# Fitting a minibinder to a bacterial GAF domain

The surface covered by the binder lay mostly on the helices of the target, a bacterial GAF domain-containing protein, and extended onto a neighboring loop. It combined small nonpolar side chains with a number of charged ones. The binder was a 63-residue minibinder with two main helices.

Target sequence: MFHTVTYDGTREEQYGTVIRQLEALIEDEPNAIANLANASALLAQFLADINWAGFYLLDEQGLVLGPFQGLPACVRIPVGRGVCGTAAERKETMLVPDVHAFPGHIACDAASQSEIVVPLLTADGRLIGVLDIDSPILNRFDDIDRVQLERFAAVLSARLG

Starting binder sequence: QDYYRFSKAEIERYAKEFEAARVEWAKEMKRQGYSKKEIGEKFIDFIDNFYDNFVEKLKKERQ

Structure prediction before any mutation:
């Protein structure tokens, strides 16, 4: 028997449920890879009309591919390059309605049309990496997604950091 | 219970107020000498409480 996971309420209420699910999943697990893997799966389960959800983690040379859901992706992205590298450089969420209009876009998947990248910042503002979500639909992400995914990313970062 | 939807201006305000509050909160955590683990747990509470308080503030302003 197959179950479809559904979320009730407004978008804000649905995100609230997702964030509580994240908190429960990470509460007793110290392993970063496990927590990032579950966070990726939770987002892919929750968000309609996406083709990729995952993480890039900062090392000495830039961003490196972490756990994700979707097709194989770019393994390394320099800080300051592409949407993910720009988010890392600025420590700011990049909400991109059309990836092909973004200067310096790095096309890891030709199907992606829009993207949101949220920095993973610790309580003291240190960058761990980025949360990256792609969609094959233009303008998929809006300011509600931005606020709620920033909350999601901050909760995850608090555990990782 | 109460649903709350942010306007575009309120979303921008949320981001600015959160960052300002986080900076002051982080200074206080450093002053008190909490362990890294304790700071992580407390920061999750801070995130949740900040959001709830922001929603309540907007509800009062809209009355």
């Amino acid at each position: 028997m197959f179950h479809t996971v559904t979320y009730d309420g407004t978008r804000e209420e649905q995100y609230g449920t997702v964030i509580r699910q994240l908190e429960a999943l990470i509460e007793d697990e110290p392993n970063a890879i496990a927590n990032l893997a579950n966070a990726s799966a939770l987002l892919a389960q929750f968000l309609a009309d996406i083709n990729w959800a995952g993480f890039y983690l900062l090392d000495e040379q830039g961003l490196v591919l972490g756990p994700f859901q979707g097709l194989p992706a770019c393994v390394r992205i320099p800080v300051g390059r592409g949407v993910c590298g720009t988010a890392a450089e600025r420590k700011e969420t990049m909400l991109v309605p059309d990836v092909h209009a973004f200067p310096g876009h790095i096309a890891c998947d030709a199907a992606s049309q829009s993207e949101i990248v949220v920095p993973l910042l610790t309580a003291d503002g240190r960058l761990i990496g980025v949360l990256d979500i792609d969609s094959p639909i233009l303008n998929r992400f809006d300011d509600i997604d931005r606020v709620q995914l920033e909350r999601f990313a901050a909760v995850l970062s608090a555990r990782l950091g | 219970q109460d649903y709350y939807r942010f306007s575009k201006a309120e979303i921008e305000r949320y981001a600015k107020e959160f960052e300002a509050a986080r900076v002051e909160w982080a200074k206080e955590m450093k002053r008190q000498g909490y362990s890294k683990k304790e700071i992580g747990e407390k920061f999750i509470d801070f995130i949740d409480n900040f959001y709830d308080n922001f929603v309540e503030k907007l509800k009062k302003e809209r009355q």

All structures and binding effects described here were computed, and none was tested by experiment. In each round, a mutation was made in the template, meaning the best design up to that point, and the variant was compared with it.

## Round 1: F43M

F43M in the binder was predicted to weaken binding to the target. F43, in the second helix, had rested against target A123 and A158, bridging a loop and a helix. Methionine made no consistent contact with the target, and the binder adopted a different pose. Alanines offer only small nonpolar surfaces, which a broad, rigid ring may have covered better than a slender, flexible chain. The starting design remained the template.

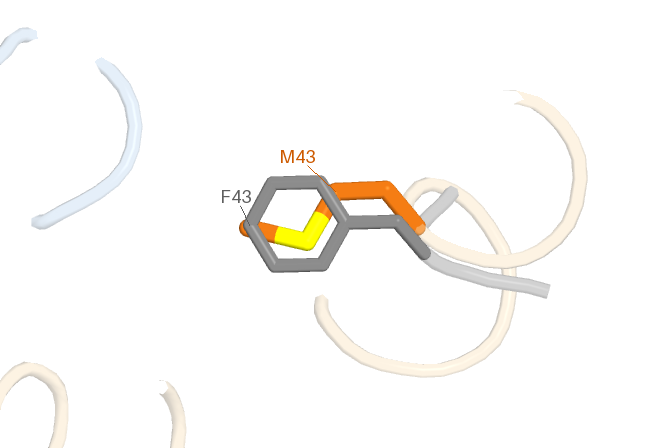
F43M is shown with the old binder superimposed on the new pose, the old side chain gray and the new one orange; target residues, blue in these close-ups, are too distant to appear here. Throughout, dashed lines are the polar contacts of just the one model drawn; the text goes by what most predictions agree on, which may be fewer bonds.

## Round 2: Y51D

Predicted binding after Y51D was much weaker. Y51, further along the binder's second helix, had lain against target Q148 and R151 and formed a hydrogen bond with Q148. With aspartate, the binder could not be placed reliably. A negative charge might seem a good partner for R151, but aspartate probably lacked the reach and flat surface of tyrosine. The mutation was discarded.

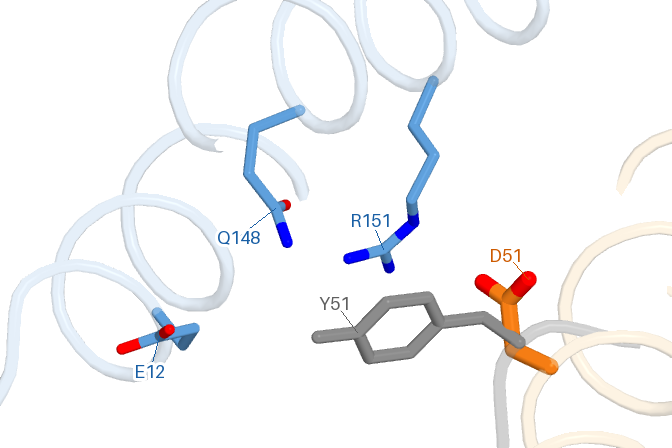
Y51D is shown with target E12, Q148 and R151.

## Round 3: K36R

When it came to K36R, modeled binding improved. K36, in the binder's second helix, had formed a hydrogen bond with the backbone of target G161 while sitting near the like charge of target R126. Arginine kept both features and also settled against G161. The gain may have come from its broad guanidinium group, which can lie along exposed backbone while donating hydrogen bonds. K36R entered the template.

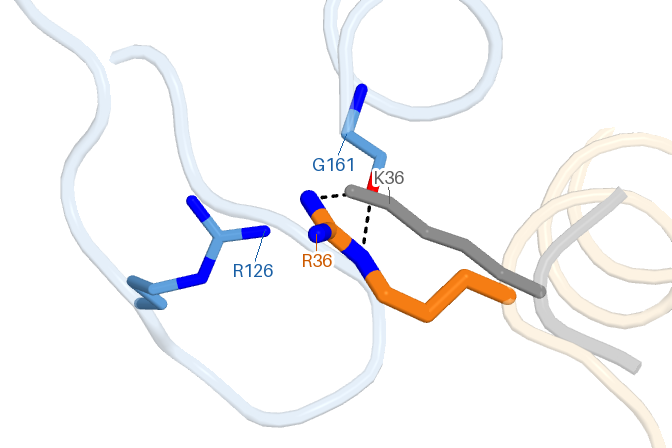
K36R is shown with target R126 and G161.

## Round 4: F43V

F43V in the binder was expected to weaken binding sharply. The contacts of F43 with target A123 and A158 gave way to a complex with no dependable arrangement. Valine is nonpolar, but it was probably too short to span the two alanines, and its branching close to the backbone is also less suited to a helix. The template kept F43.

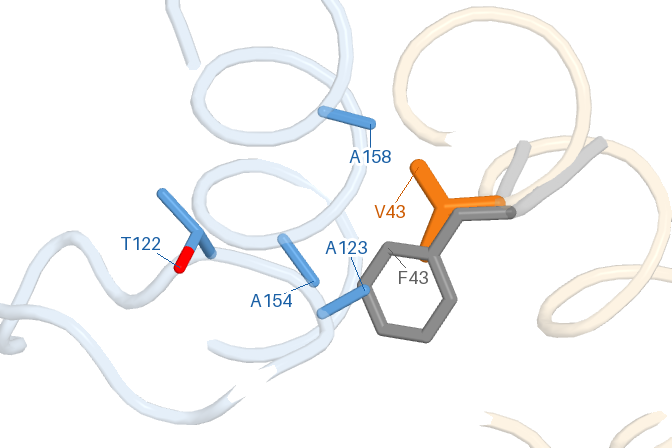
F43V is shown on the earlier design's pose, with target T122, A123, A154 and A158.

## Round 5: K8Y

Computed binding after K8Y was far weaker. K8, in the binder's first helix, had only grazed target D143, and the tyrosine variant had no well-defined position on the target. Removing a positive charge near an aspartate could have contributed, but so slight a contact did not explain so large a loss. K8 was retained.

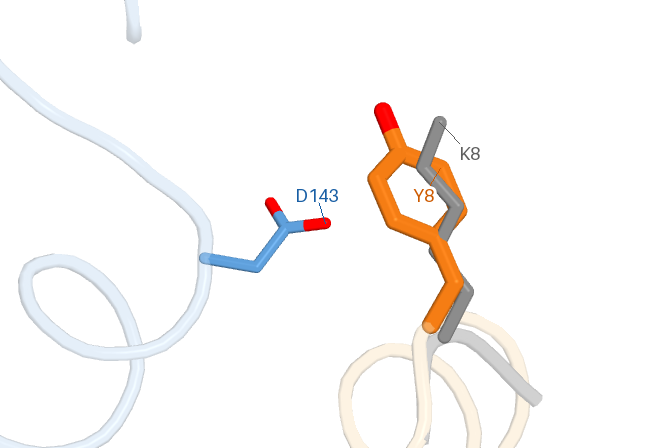
K8Y is shown beside target D143.

## Round 6: Y3F

With Y3F, predicted binding got worse. Y3, in the binder's N-terminal loop, had leaned against target E12 and E13. Phenylalanine held no lasting contact there, and the pose shifted. The two residues differ only by a hydroxyl group, which may have made tyrosine a better neighbor for the glutamates, although no hydrogen bond to them was identified. The template was unchanged.

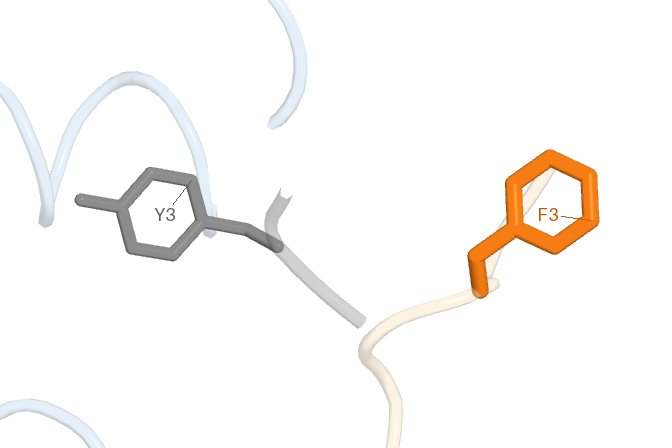
Y3F is shown with the old binder superimposed on the new pose and no target residue near enough to draw.

## Round 7: I47W

I47W in the binder was predicted to weaken binding greatly. I47, one turn beyond F43 in the second helix, had fitted against target A154 and V155. No credible pose emerged with tryptophan. These short target side chains let a partner helix approach closely, and the large indole ring probably held the two helices apart. I47 stayed.

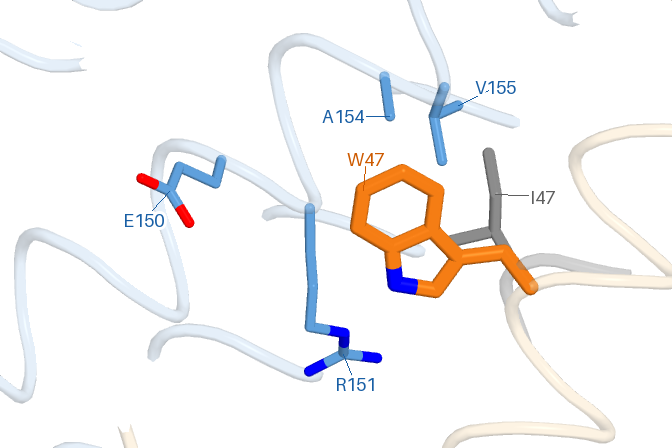
I47W is shown on the earlier design's pose, with target E150, R151, A154 and V155.

## Round 8: G40K

Modeled binding after G40K was much weaker. G40, on the same face of the binder's second helix, had made only glancing contact with target A158. The lysine variant could not be positioned with confidence. Glycine may have served by leaving room, whereas lysine brought bulk and charge next to a nonpolar residue. The template kept its glycine.

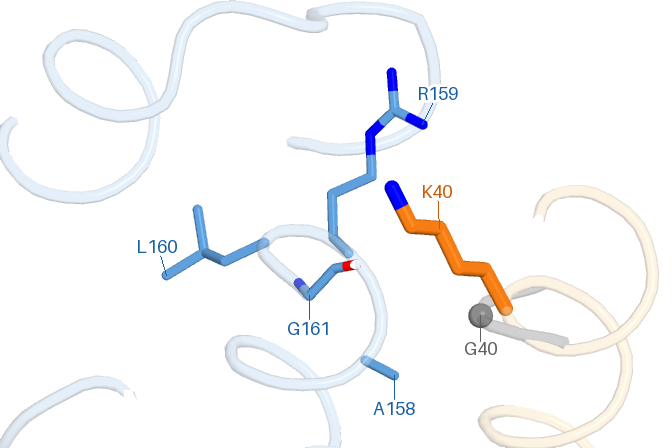
G40K is shown with target A158, R159, L160 and G161.

## Round 9: W25F

In the case of W25F, computed binding got better. Both the old and the new ring at this position in the binder's first helix touched target A123. The differences appeared elsewhere: binder A26 came against target D124, and binder Y4 met target E12 and E13, while Y3 lost touch with E13. The smaller ring may have let the binder sit more snugly against the target loop. W25F joined K36R in the template.

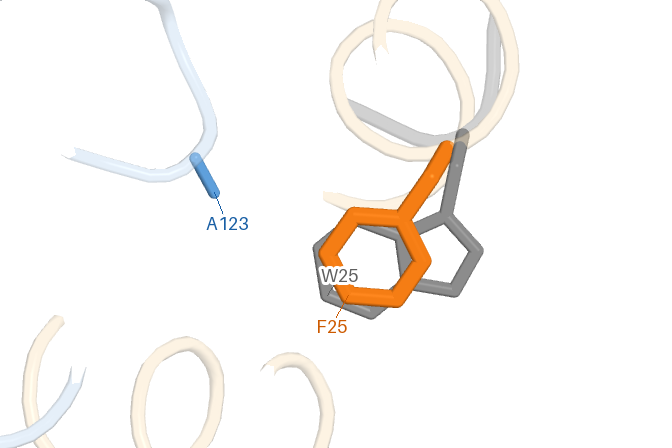
W25F is shown beside target A123.

## Round 10: Y4H

Y4H in the binder was predicted to leave binding about as it was. Y4, in the N-terminal loop, had covered target E12 and E13, whereas the smaller histidine reached only E12. This suggested that the contact with E13 contributed little, or that another polar ring could compensate for it. With no clear gain, the template kept Y4.

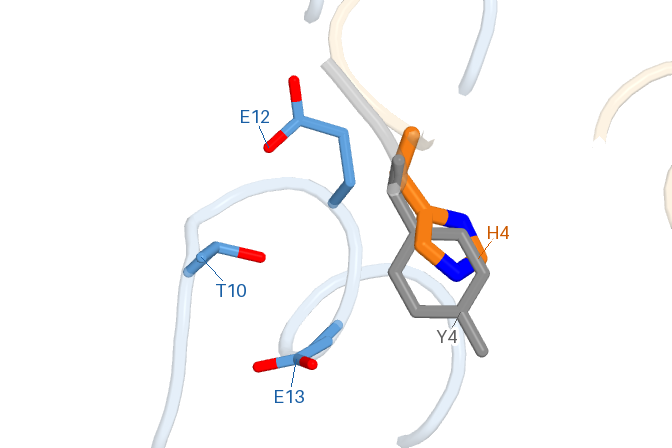
Y4H is shown with target T10, E12 and E13.

## Round 11: R22W

Expected binding after R22W was far weaker. R22, in the binder's first helix, had lain along target A123 and donated a hydrogen bond to its backbone. With tryptophan, the placement of the binder became uncertain. Arginine carries its donors on a long, flexible arm, and a rigid indole probably could not reach the same backbone oxygen without crowding the loop. The mutation was dropped.

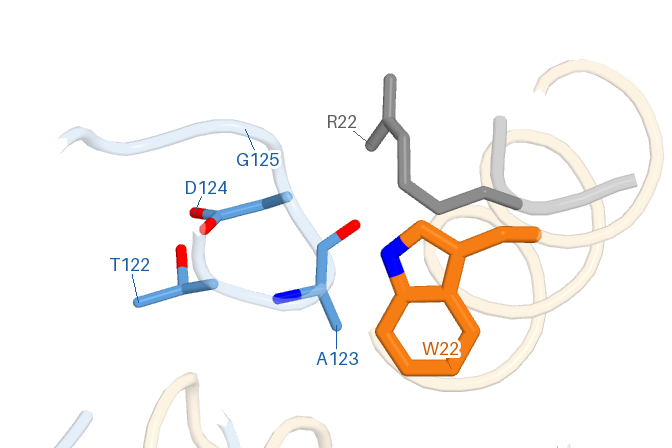
R22W is shown on the earlier design's pose, with target T122, A123, D124 and G125.

## Round 12: F43M

When F43M was tried in the template carrying K36R and W25F, predicted binding got worse. Methionine kept the contact with target A158 but lost A123, and binder R22 lost its hydrogen bond to the A123 backbone. Binder Y3 replaced Y4 against target E12 and E13, and binder F18 gained contact with target A154. Together with rounds 1 and 4, this suggested that the phenyl ring helped hold the binder in register against both loop and helix. F43 was kept.

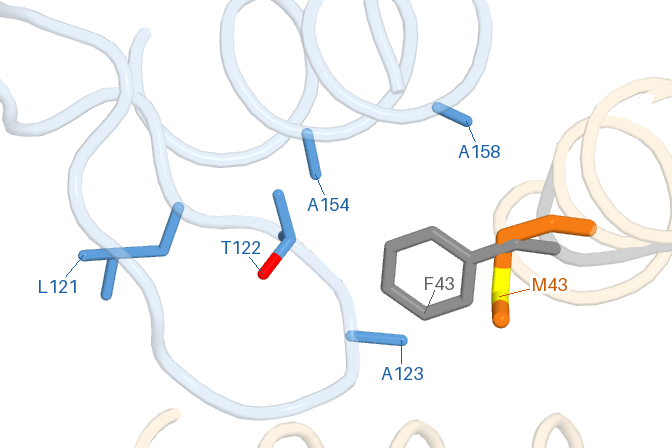
F43M is shown with target L121, T122, A123, A154 and A158.

## Round 13: I11V

I11V in the binder was predicted to strengthen binding. I11, in the first helix, had contacted target D143 and V147. Valine preserved those contacts and also reached target R146. Since the shorter side chain gained a neighbor, trimming a methylene group probably allowed a closer approach while preserving a branched, nonpolar partner for V147. I11V was carried into the template.

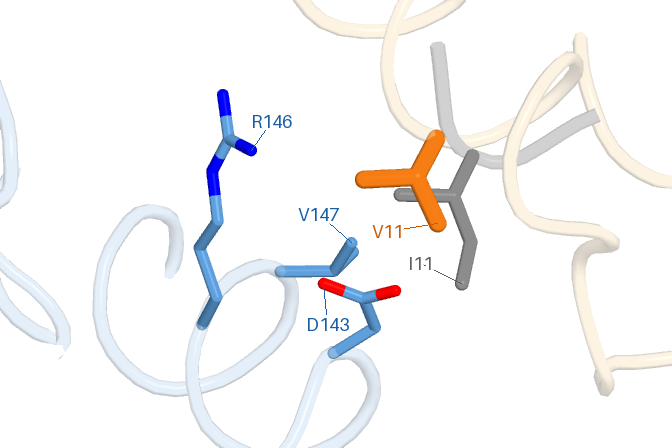
I11V is shown with target D143, R146 and V147.

## Round 14: I39M

Computed binding after I39M was about the same. I39, in the binder's second helix, had only brushed target A123, and the longer methionine made fuller contact with it. Binder R22, F25 and F43 already surrounded that alanine, so further coverage may have had little to add. The template retained I39.

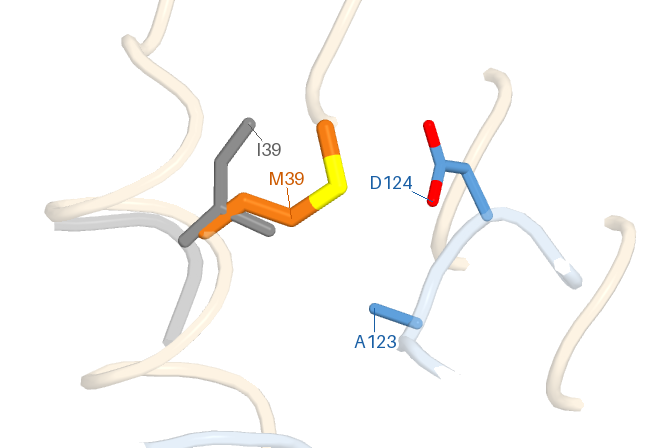
I39M is shown with target A123 and D124.

## Round 15: Y51Q

As for Y51Q, modeled binding got much worse. Glutamine preserved the hydrogen bond to target Q148, added one to target R151 and still lay against R151, but it lost the close packing that tyrosine had made with Q148. The extra hydrogen bond did not rescue it. As with aspartate in round 2, the likeliest missing feature was the aromatic ring, which could cover the nonpolar stems of both target side chains. Y51 stayed.

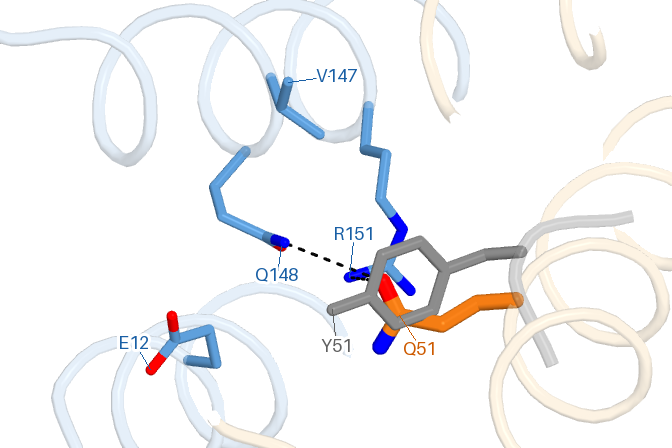
Y51Q is shown with target E12, V147, Q148 and R151.

## Round 16: A26L

A26L in the binder was expected to weaken binding. Leucine, like the alanine it replaced in the first helix, touched target D124. However, binder R22 and F25 no longer lay snugly against target A123. The larger side chain probably propped the helix away from the loop, spoiling the fit of its neighbors. A26L was not adopted.

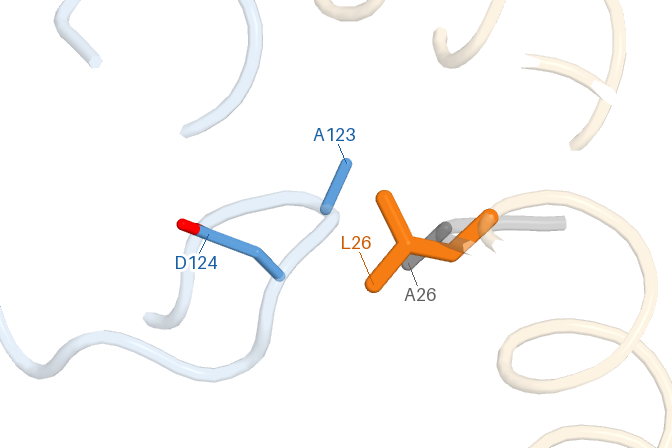
A26L is shown with target A123 and D124.

## The resulting design

The best design carried I11V+W25F+K36R. It was predicted to bind far better than the starting design, and its interface was modeled with confidence.

Final binder sequence: QDYYRFSKAEVERYAKEFEAARVEFAKEMKRQGYSRKEIGEKFIDFIDNFYDNFVEKLKKERQ

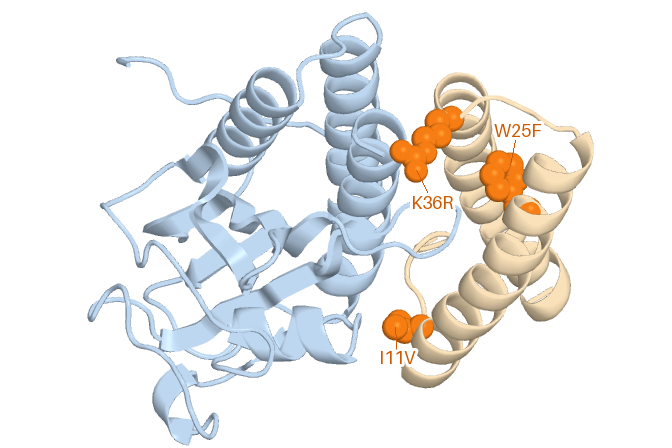
The whole final complex is shown with the target pale blue, the binder pale orange and the side chains that differ from the start as orange spheres.

## What the predictions favored

Along the target helix bearing Q148, R151, A154, V155 and A158, the predictions favored a closely matched row of binder side chains: tyrosine at 51, a compact nonpolar residue at 47, phenylalanine at 43 and glycine at 40. Binder I44 also covered target E23, V155 and A158, but was never varied. Near target V147, binder position 11 did better with valine than with isoleucine. It was flanked by binder F6 and Y14, also unvaried, and binder E12 formed a salt bridge with target R146.

At the target loop containing A123 and D124, the preferred binder residues were a backbone-binding arginine at 22, a modest aromatic ring at 25 and a small side chain at 26. Toward the edges, the predictions favored tyrosine at 3, lysine at 8 and arginine at 36, although R36 no longer contacted target G161 in the final model. Positions 4 and 39 tolerated the replacements tried. Binder D2, R36 and D48 remained near like charges on target E12, R126 and E23, respectively, and whether removing those charges would help was not explored.

The changes to avoid were added bulk at binder positions 26, 40 and 47, a large ring in place of K8 or R22, and loss of the ring at 43 or 51. Overall, the predictions favored conservative adjustments that kept those aromatic rings in place and left the binder's helices room to lie close to the target.